Engineer: The starting design is an antibody Fv against a predicted acyltransferase with an acyl-CoA N-acyltransferase domain, and each chain is numbered sequentially.

Target: MLIRTEAPADILTVDRLVRSAFDTEAEAKLVMSLRENSHLTLALVACSDDGEVIGHCLFSPVTLNGDDLNWQGLAPLCVKKEHQKQGIAEALVKEGLEMLTELGYPVVVVLGDSNYYQRFGFESATNYDMHSKWEVPEGAFMIKACSSEFLEGRSGLIEYCPEFDVL

Starting heavy chain (HC) and light chain (LC): VH: EVQLVESGGGLIQPGGSLRLSCAASGFKGELGIMSWVRQAPGKGLEWVSVIEASGSANYADSVKGRFTISRDNSKNTLYLQMSSLRAEDTAVYYCARRIMRFVMYWGQGTMVTVSS VL: DIQMTQSPFTLSASVGDRVTITCRASQSISNNLNWYQQKPGKAPKLLIYAASSLNSGVPSRFSGSESGTDFTLTISSLQPEDFATYYCQQFYSLPRTFGQGTKVEIK

Backbone model:
Amino acid sequence: MLIRTEAPADILTVDRLVRSAFDTEAEAKLVMSLRENSHLTLALVACSDDGEVIGHCLFSPVTLNGDDLNWQGLAPLCVKKEHQKQGIAEALVKEGLEMLTELGYPVVVVLGDSNYYQRFGFESATNYDMHSKWEVPEGAFMIKACSSEFLEGRSGLIEYCPEFDVL
Amino acid sequence: EVQLVESGGGLIQPGGSLRLSCAASGFKGELGIMSWVRQAPGKGLEWVSVIEASGSANYADSVKGRFTISRDNSKNTLYLQMSSLRAEDTAVYYCARRIMRFVMYWGQGTMVTVSS
Amino acid sequence: DIQMTQSPFTLSASVGDRVTITCRASQSISNNLNWYQQKPGKAPKLLIYAASSLNSGVPSRFSGSESGTDFTLTISSLQPEDFATYYCQQFYSLPRTFGQGTKVEIK
Repeated sequence: MLIRTEAPADILTVDRLVRSAFDTEAEAKLVMSLRENSHLTLALVACSDDGEVIGHCLFSPVTLNGDDLNWQGLAPLCVKKEHQKQGIAEALVKEGLEMLTELGYPVVVVLGDSNYYQRFGFESATNYDMHSKWEVPEGAFMIKACSSEFLEGRSGLIEYCPEFDVL
Repeated sequence: EVQLVESGGGLIQPGGSLRLSCAASGFKGELGIMSWVRQAPGKGLEWVSVIEASGSANYADSVKGRFTISRDNSKNTLYLQMSSLRAEDTAVYYCARRIMRFVMYWGQGTMVTVSS
Repeated sequence: DIQMTQSPFTLSASVGDRVTITCRASQSISNNLNWYQQKPGKAPKLLIYAASSLNSGVPSRFSGSESGTDFTLTISSLQPEDFATYYCQQFYSLPRTFGQGTKVEIK
């Protein structure tokens, strides 16, 4: 299995993967619109030994109280059905978080299954008085910083790119 | 706080038409992904239809071709146009708003009775 | 379509009992399963999302688990307010099918 950055040649294959992984077209439309509007910070693909794209994750900018602090949000994350529960999603997240740290993006947020994301060092964003605009289950909005200094003295509303309103 | 209020239910004869409305309030941003779910008296829940922010819609086979879901984003209102109504369409109709893949809010429901 | 087979249809229990409700999917749905509680005359309320994660405000006596295509809702110590009907729903693919429901009644 190889994890690498998405290339232009992957775009249609990733679109098919995302559409197959979710019950609506909203997530695939999100990915395409983030690309079209230059709101894509990092996109990774996981490739099988045959070279097939079998997983995808994407990071895009978020703001804190309207300020751009180089913080990122992880969404979407998906793995082809027949390749699930083989550690592929875990590998995508780990590689993505490492690459973002190397590129100077100190904080990442995620909205999802809290039981899953805890393994990567995400914790509830409410621990730092940080909130999303959406009324989602408590603990589903999670945050990870590469160092606690990037969260010190900060609190407020974290906002995703406008493209996320389709979800 | 987010509220969803259905209206437009009532008694109708078989073959008739009704338009249900769902007014959404108390949230910021776009209406998002909206659904209709129904429950026949004494029965379980049945998914009816979904509409995405783009206007893309999907239907349960039992209503396809007879029901049309639509939205007016300027009024934050979801609609279900029902036609060629049958006795088996008798149910409470709920609207639901999906937020970031979660169904967090349901309306109180509106009753549709299809009977001669 | 993905069929969700829920059991039992009806369950009689006393306050303080441990209650277990099961839901089986006709195919793999990963963790794309929600549990809802519905009281008479009311809309359903989300209890558990992603098979095992509690919604905000849901008491910790509720829990969810999965094993393959089998999903379980557990109430560790039944309270008077928990007498209701419970539904599972898959959101893996359209149509988003529900289980037929489990009515939890006072014994």

How does it sit?

Analyst: The structures and binding effects are all computed rather than measured, so they may be mistaken. In the HC CDR-H3 loop, Ile99 lies against target Trp134, and Met100 packs on target Leu111, Trp134 and Leu167. HC Arg98, HC Arg101 and LC Arg96 form salt bridges with target Asp23, while LC Asn31, Ser52 and Ser53 hydrogen-bond to the target's Asp113 and Asn115 region.

Engineer: What happens in the opening round, with HC I99K and M100K?

Analyst: Computed binding goes far down. Both CDR-H3 side chains originally rest on target Trp134, and HC Met100 also makes a backbone hydrogen bond with target Leu167. With the lysines, no reliable pose emerges. Putting charges against a hydrophobic patch is probably costly.

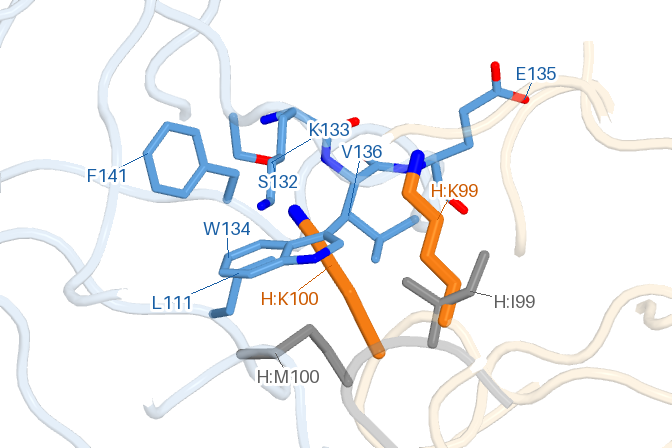
HC I99K and M100K are overlaid on the earlier pose near target Leu111 and Trp134, with old side chains gray, new ones orange and target residues blue. In every panel, a dashed line is a polar contact in that particular model; the discussion ignores those that don't recur across predictions.

Engineer: And HC I33L with LC S56R?

Analyst: That scores far below the incumbent, our best design so far. In CDR-H1, leucine meets target Thr24, where isoleucine met Leu167. In CDR-L2, arginine gives up serine's hydrogen bond to the target Glu138 backbone and only grazes that region. HC Arg101 also loses its salt bridges to target Asp23 and Glu27, suggesting that the disturbance spreads.

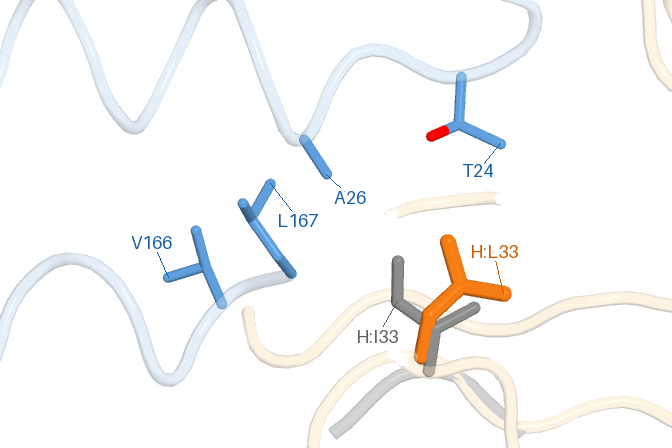
HC I33L is shown with target Thr24 and Leu167.

Engineer: What about HC E52M and I99V?

Analyst: Computed binding drops sharply, and the pose becomes uncertain. HC Glu52, in CDR-H2, sits near the like-charged target Glu25, but it also hydrogen-bonds to the backbone of target Glu25 and Ala26. Methionine is a poor substitute for those bonds, and valine has less reach toward target Trp134. Either change could be responsible.

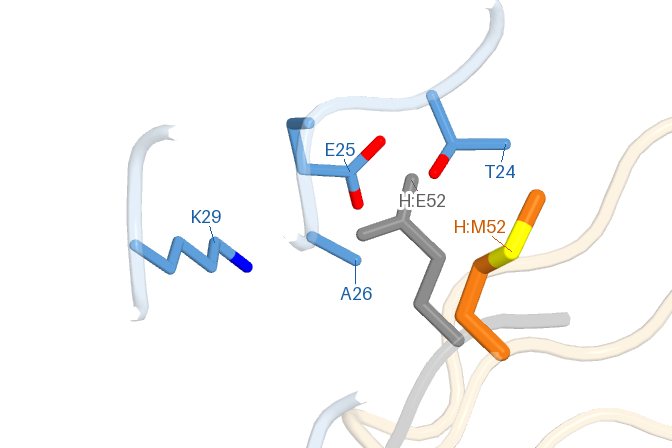
HC E52M appears beside target Glu25, Ala26 and Lys29.

Engineer: How do LC F91V and S93Y fare?

Analyst: They score well below the incumbent, with no dependable pose. Both original CDR-L3 residues merely brush target Asp23, so direct contacts don't explain it. LC Phe91 may support the loop, or tyrosine may crowd it.

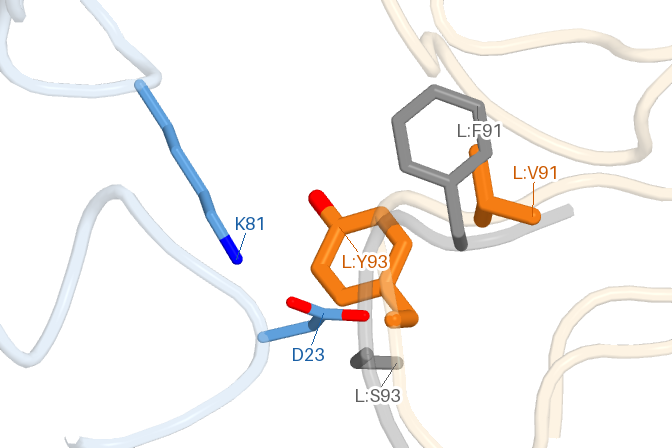
LC F91V and S93Y are drawn with target Asp23 and Lys81.

Engineer: Take LC Y49L with S93A.

Analyst: Computed binding goes down steeply. The ring of LC Tyr49, a framework residue, packs on target Pro137, which leucine hardly reaches. LC Ala93 grazes target Asp23 as serine did. HC Met100 loses its backbone bond and HC Arg101 its salt bridges, so the tyrosine may help seat the whole Fv, though it isn't changed alone.

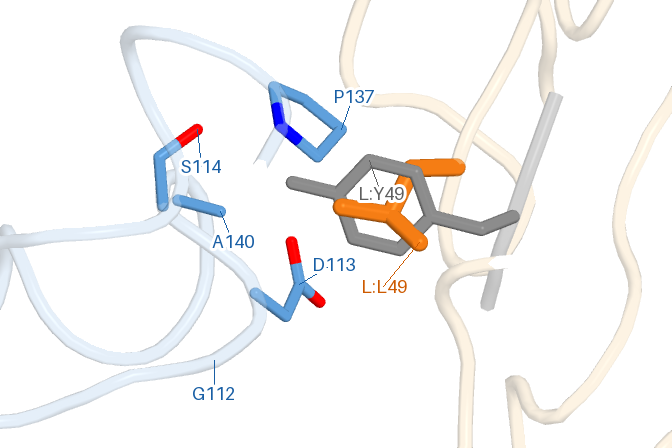
LC Y49L is shown near target Pro137 and Asp113.

Engineer: What do HC K28T and E30K do?

Analyst: They score above the incumbent, and both carry forward. In CDR-H1, Lys28 has no stable target contact, whereas Thr28 lightly touches target Lys133 and Glu135. HC position 30 packs on target Asp165 before and after, but now brings a positive charge to that acid. This plausibly relieves repulsion, although no salt bridge appears and the mutations share the credit. HC Phe102 also gains packing on target Ala140.

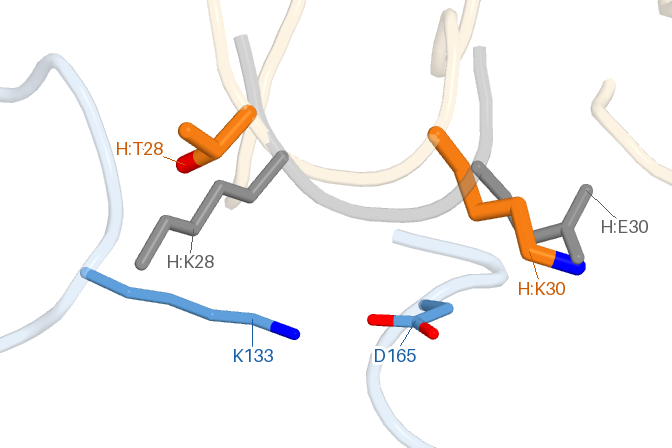
HC K28T and E30K appear with target Lys133 and Asp165.

Engineer: On that design, what about HC I33K and R98Y?

Analyst: Computed binding goes down a long way, leaving no trustworthy pose. HC Ile33 packs on target Leu167 in the incumbent, and HC Arg98 pairs with target Asp23. The mutations put charge at a nonpolar contact and remove it from an ionic one, and either could hurt.

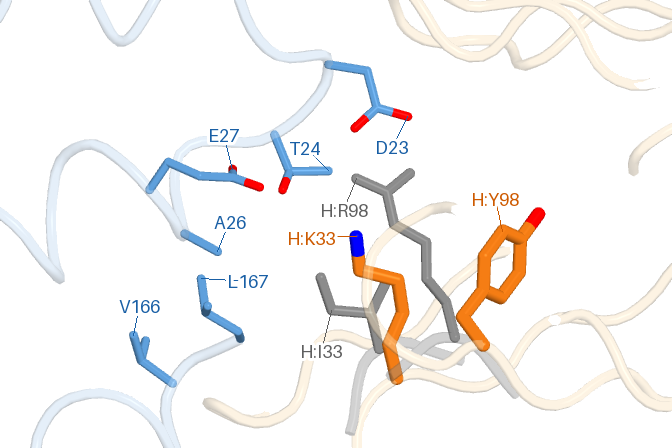
HC I33K and R98Y are drawn with target Asp23 and Leu167.

Engineer: And HC Y105F with LC S53K?

Analyst: The pair scores far below the incumbent, and its placement is unresolved. Phenylalanine keeps the CDR-H3 ring that packs on target Glu135 but drops the hydroxyl. In CDR-L2, Ser53 hydrogen-bonds to target Asp113 and Asn115. Lysine may be too long for that arrangement, even with an acid nearby.

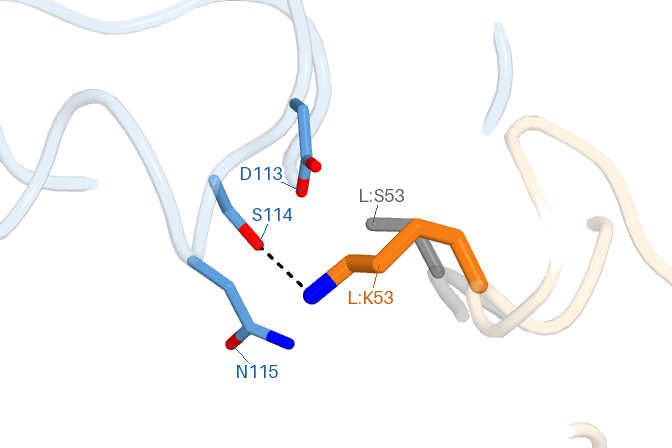
LC S53K is shown beside target Asp113 and Asn115.

Engineer: How about HC E52D and I99L?

Analyst: Computed binding goes down. The shorter HC Asp52 forms a salt bridge with target Lys29 but loses glutamate's backbone bonds to target Glu25 and Ala26. HC Leu99 extends its packing from target Trp134 to Glu135 and Val136, while neighbouring Met100 loses its backbone bond to target Leu167. The new contacts apparently don't repay the lost hydrogen bonds.

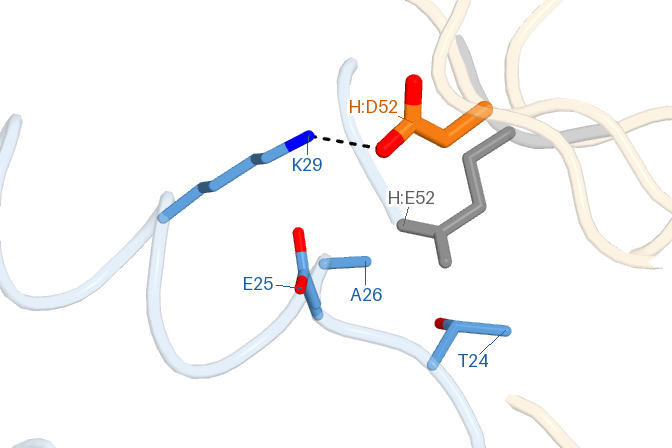
HC E52D appears with target Glu25, Ala26 and Lys29.

Engineer: What comes of HC F27E and Y105K?

Analyst: This round scores below the incumbent. HC Phe27, in CDR-H1, brushes target Glu135, while glutamate there holds no lasting contact. HC Lys105 replaces ring packing with a salt bridge to that same target residue, and nearby contacts rearrange. HC Met100 loses both its packing and its backbone bond with target Leu167, which may outweigh the new charge pair.

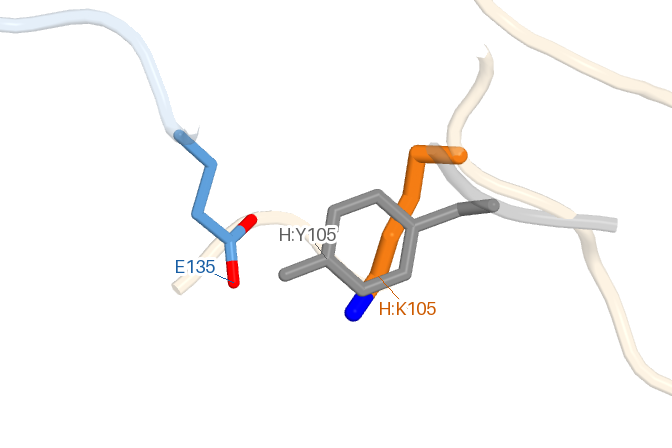
HC Y105K is drawn with target Glu135.

Engineer: What about LC F91E with R96Y?

Analyst: Computed binding falls heavily, with no convincing pose. In CDR-L3, tyrosine removes Arg96's salt bridge to target Asp23, and glutamate puts a negative charge where Phe91 grazes that acid. Repulsion is plausible, but the pair can't tell us whether the arginine is needed.

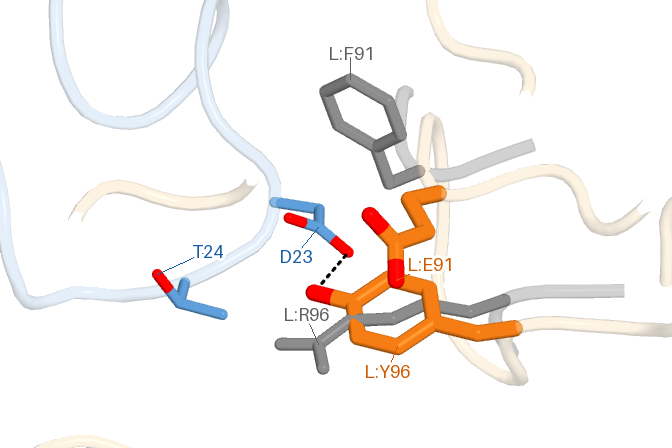
LC F91E and R96Y are shown near target Asp23 and Thr24.

Engineer: And HC F27Y with LC L94P?

Analyst: They land far below the incumbent, and no pose can be trusted. Tyrosine adds a hydroxyl to a ring that just touches target Glu135. Proline replaces a leucine packed on target Asp23 and constrains the backbone next to LC Pro95. A distorted CDR-L3 is one possible cause.

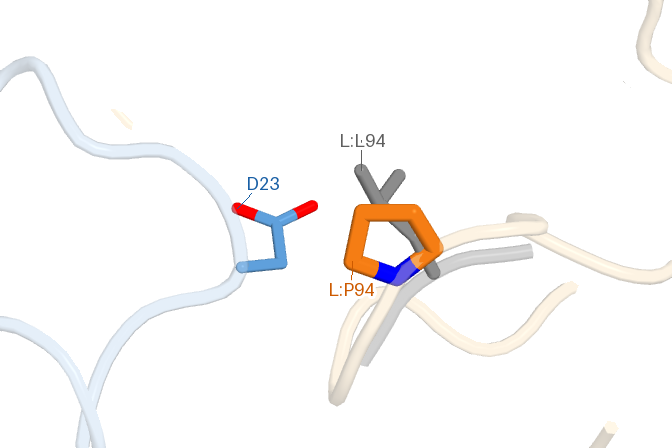
LC L94P appears beside target Asp23.

Engineer: How do HC G29S and LC R96W fare?

Analyst: Computed binding goes up, and both join the incumbent. HC Gly29 has no steady contact, but serine packs on target Lys133 and Trp134 and hydrogen-bonds to Glu135. Neighbouring HC Thr28 now bonds to target Glu135 and the Lys133 backbone. LC Trp96 trades the salt bridge with target Asp23 for packing and a hydrogen bond, so a positive charge isn't essential there. These gains seem to outweigh the packing lost by HC Ile33 and Phe102, though neither mutation is isolated.

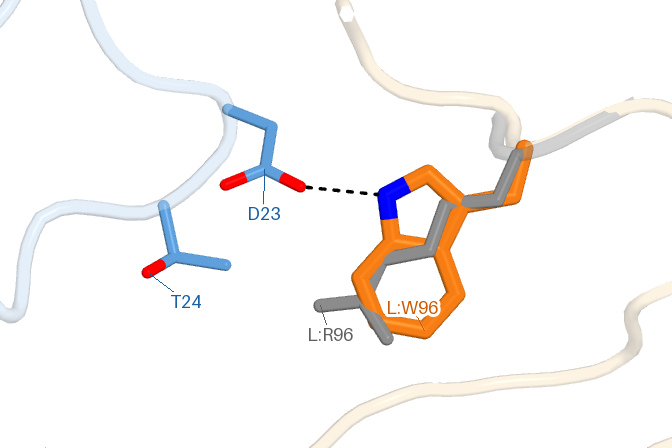
LC R96W is drawn with target Asp23 and Thr24.

Engineer: What about HC S56T and LC S93Q?

Analyst: They score about level with the incumbent, which stays. In CDR-H2, threonine keeps serine's hydroxyl and its hydrogen bond to target Lys29. LC Gln93 still only skims target Asp23, and now Lys81 too, so little changes.

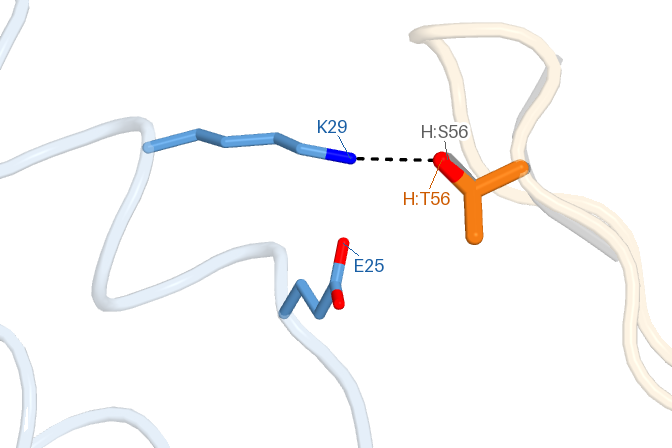
HC S56T is shown with target Glu25 and Lys29.

Engineer: Which design comes out best overall?

Analyst: The one carrying HC K28T, G29S and E30K with LC R96W. It scores far above the start, and its interface is predicted with confidence.

Final design: VH: EVQLVESGGGLIQPGGSLRLSCAASGFTSKLGIMSWVRQAPGKGLEWVSVIEASGSANYADSVKGRFTISRDNSKNTLYLQMSSLRAEDTAVYYCARRIMRFVMYWGQGTMVTVSS VL: DIQMTQSPFTLSASVGDRVTITCRASQSISNNLNWYQQKPGKAPKLLIYAASSLNSGVPSRFSGSESGTDFTLTISSLQPEDFATYYCQQFYSLPWTFGQGTKVEIK

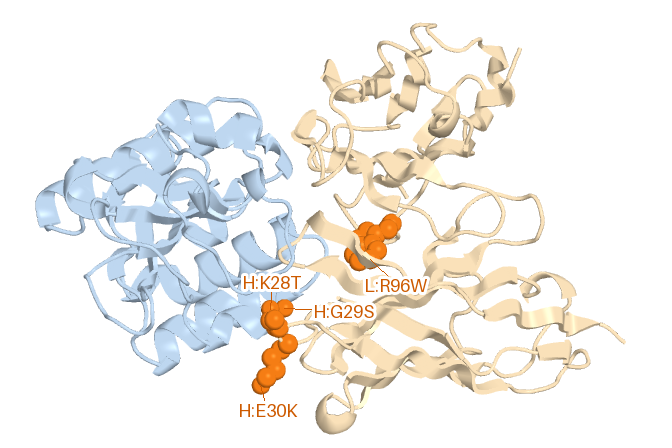
The whole final complex shows the target in pale blue, the binder in pale orange and the changed side chains as orange spheres.

Engineer: So what does this target want from a binder?

Analyst: The predictions favor a hydrophobic centre with well-placed polar groups around it. That means HC Ile99 and Met100 against the target's Leu111, Trp134 and Leu167 patch, keeping Met100's backbone bond. Around target Asp23, they favor HC Arg98 and Arg101 for charge, with LC Trp96 for packing and hydrogen bonding. Small hydroxyl side chains at HC 28 and 29 suit target Lys133 and Glu135, and lysine at HC 30 suits target Asp165.

They also favor keeping HC Glu52 for its reach to the target backbone, LC Ser53 by target Asp113 and Asn115, and the rings of LC Tyr49 and HC Tyr105 on target Pro137 and Glu135. Since the mutations come in pairs, single-residue lessons are inferences. The changes to avoid appear to be charging the hydrophobic contacts, replacing LC Phe91 or putting proline at LC 94, and gaining a salt bridge at the cost of backbone hydrogen bonds.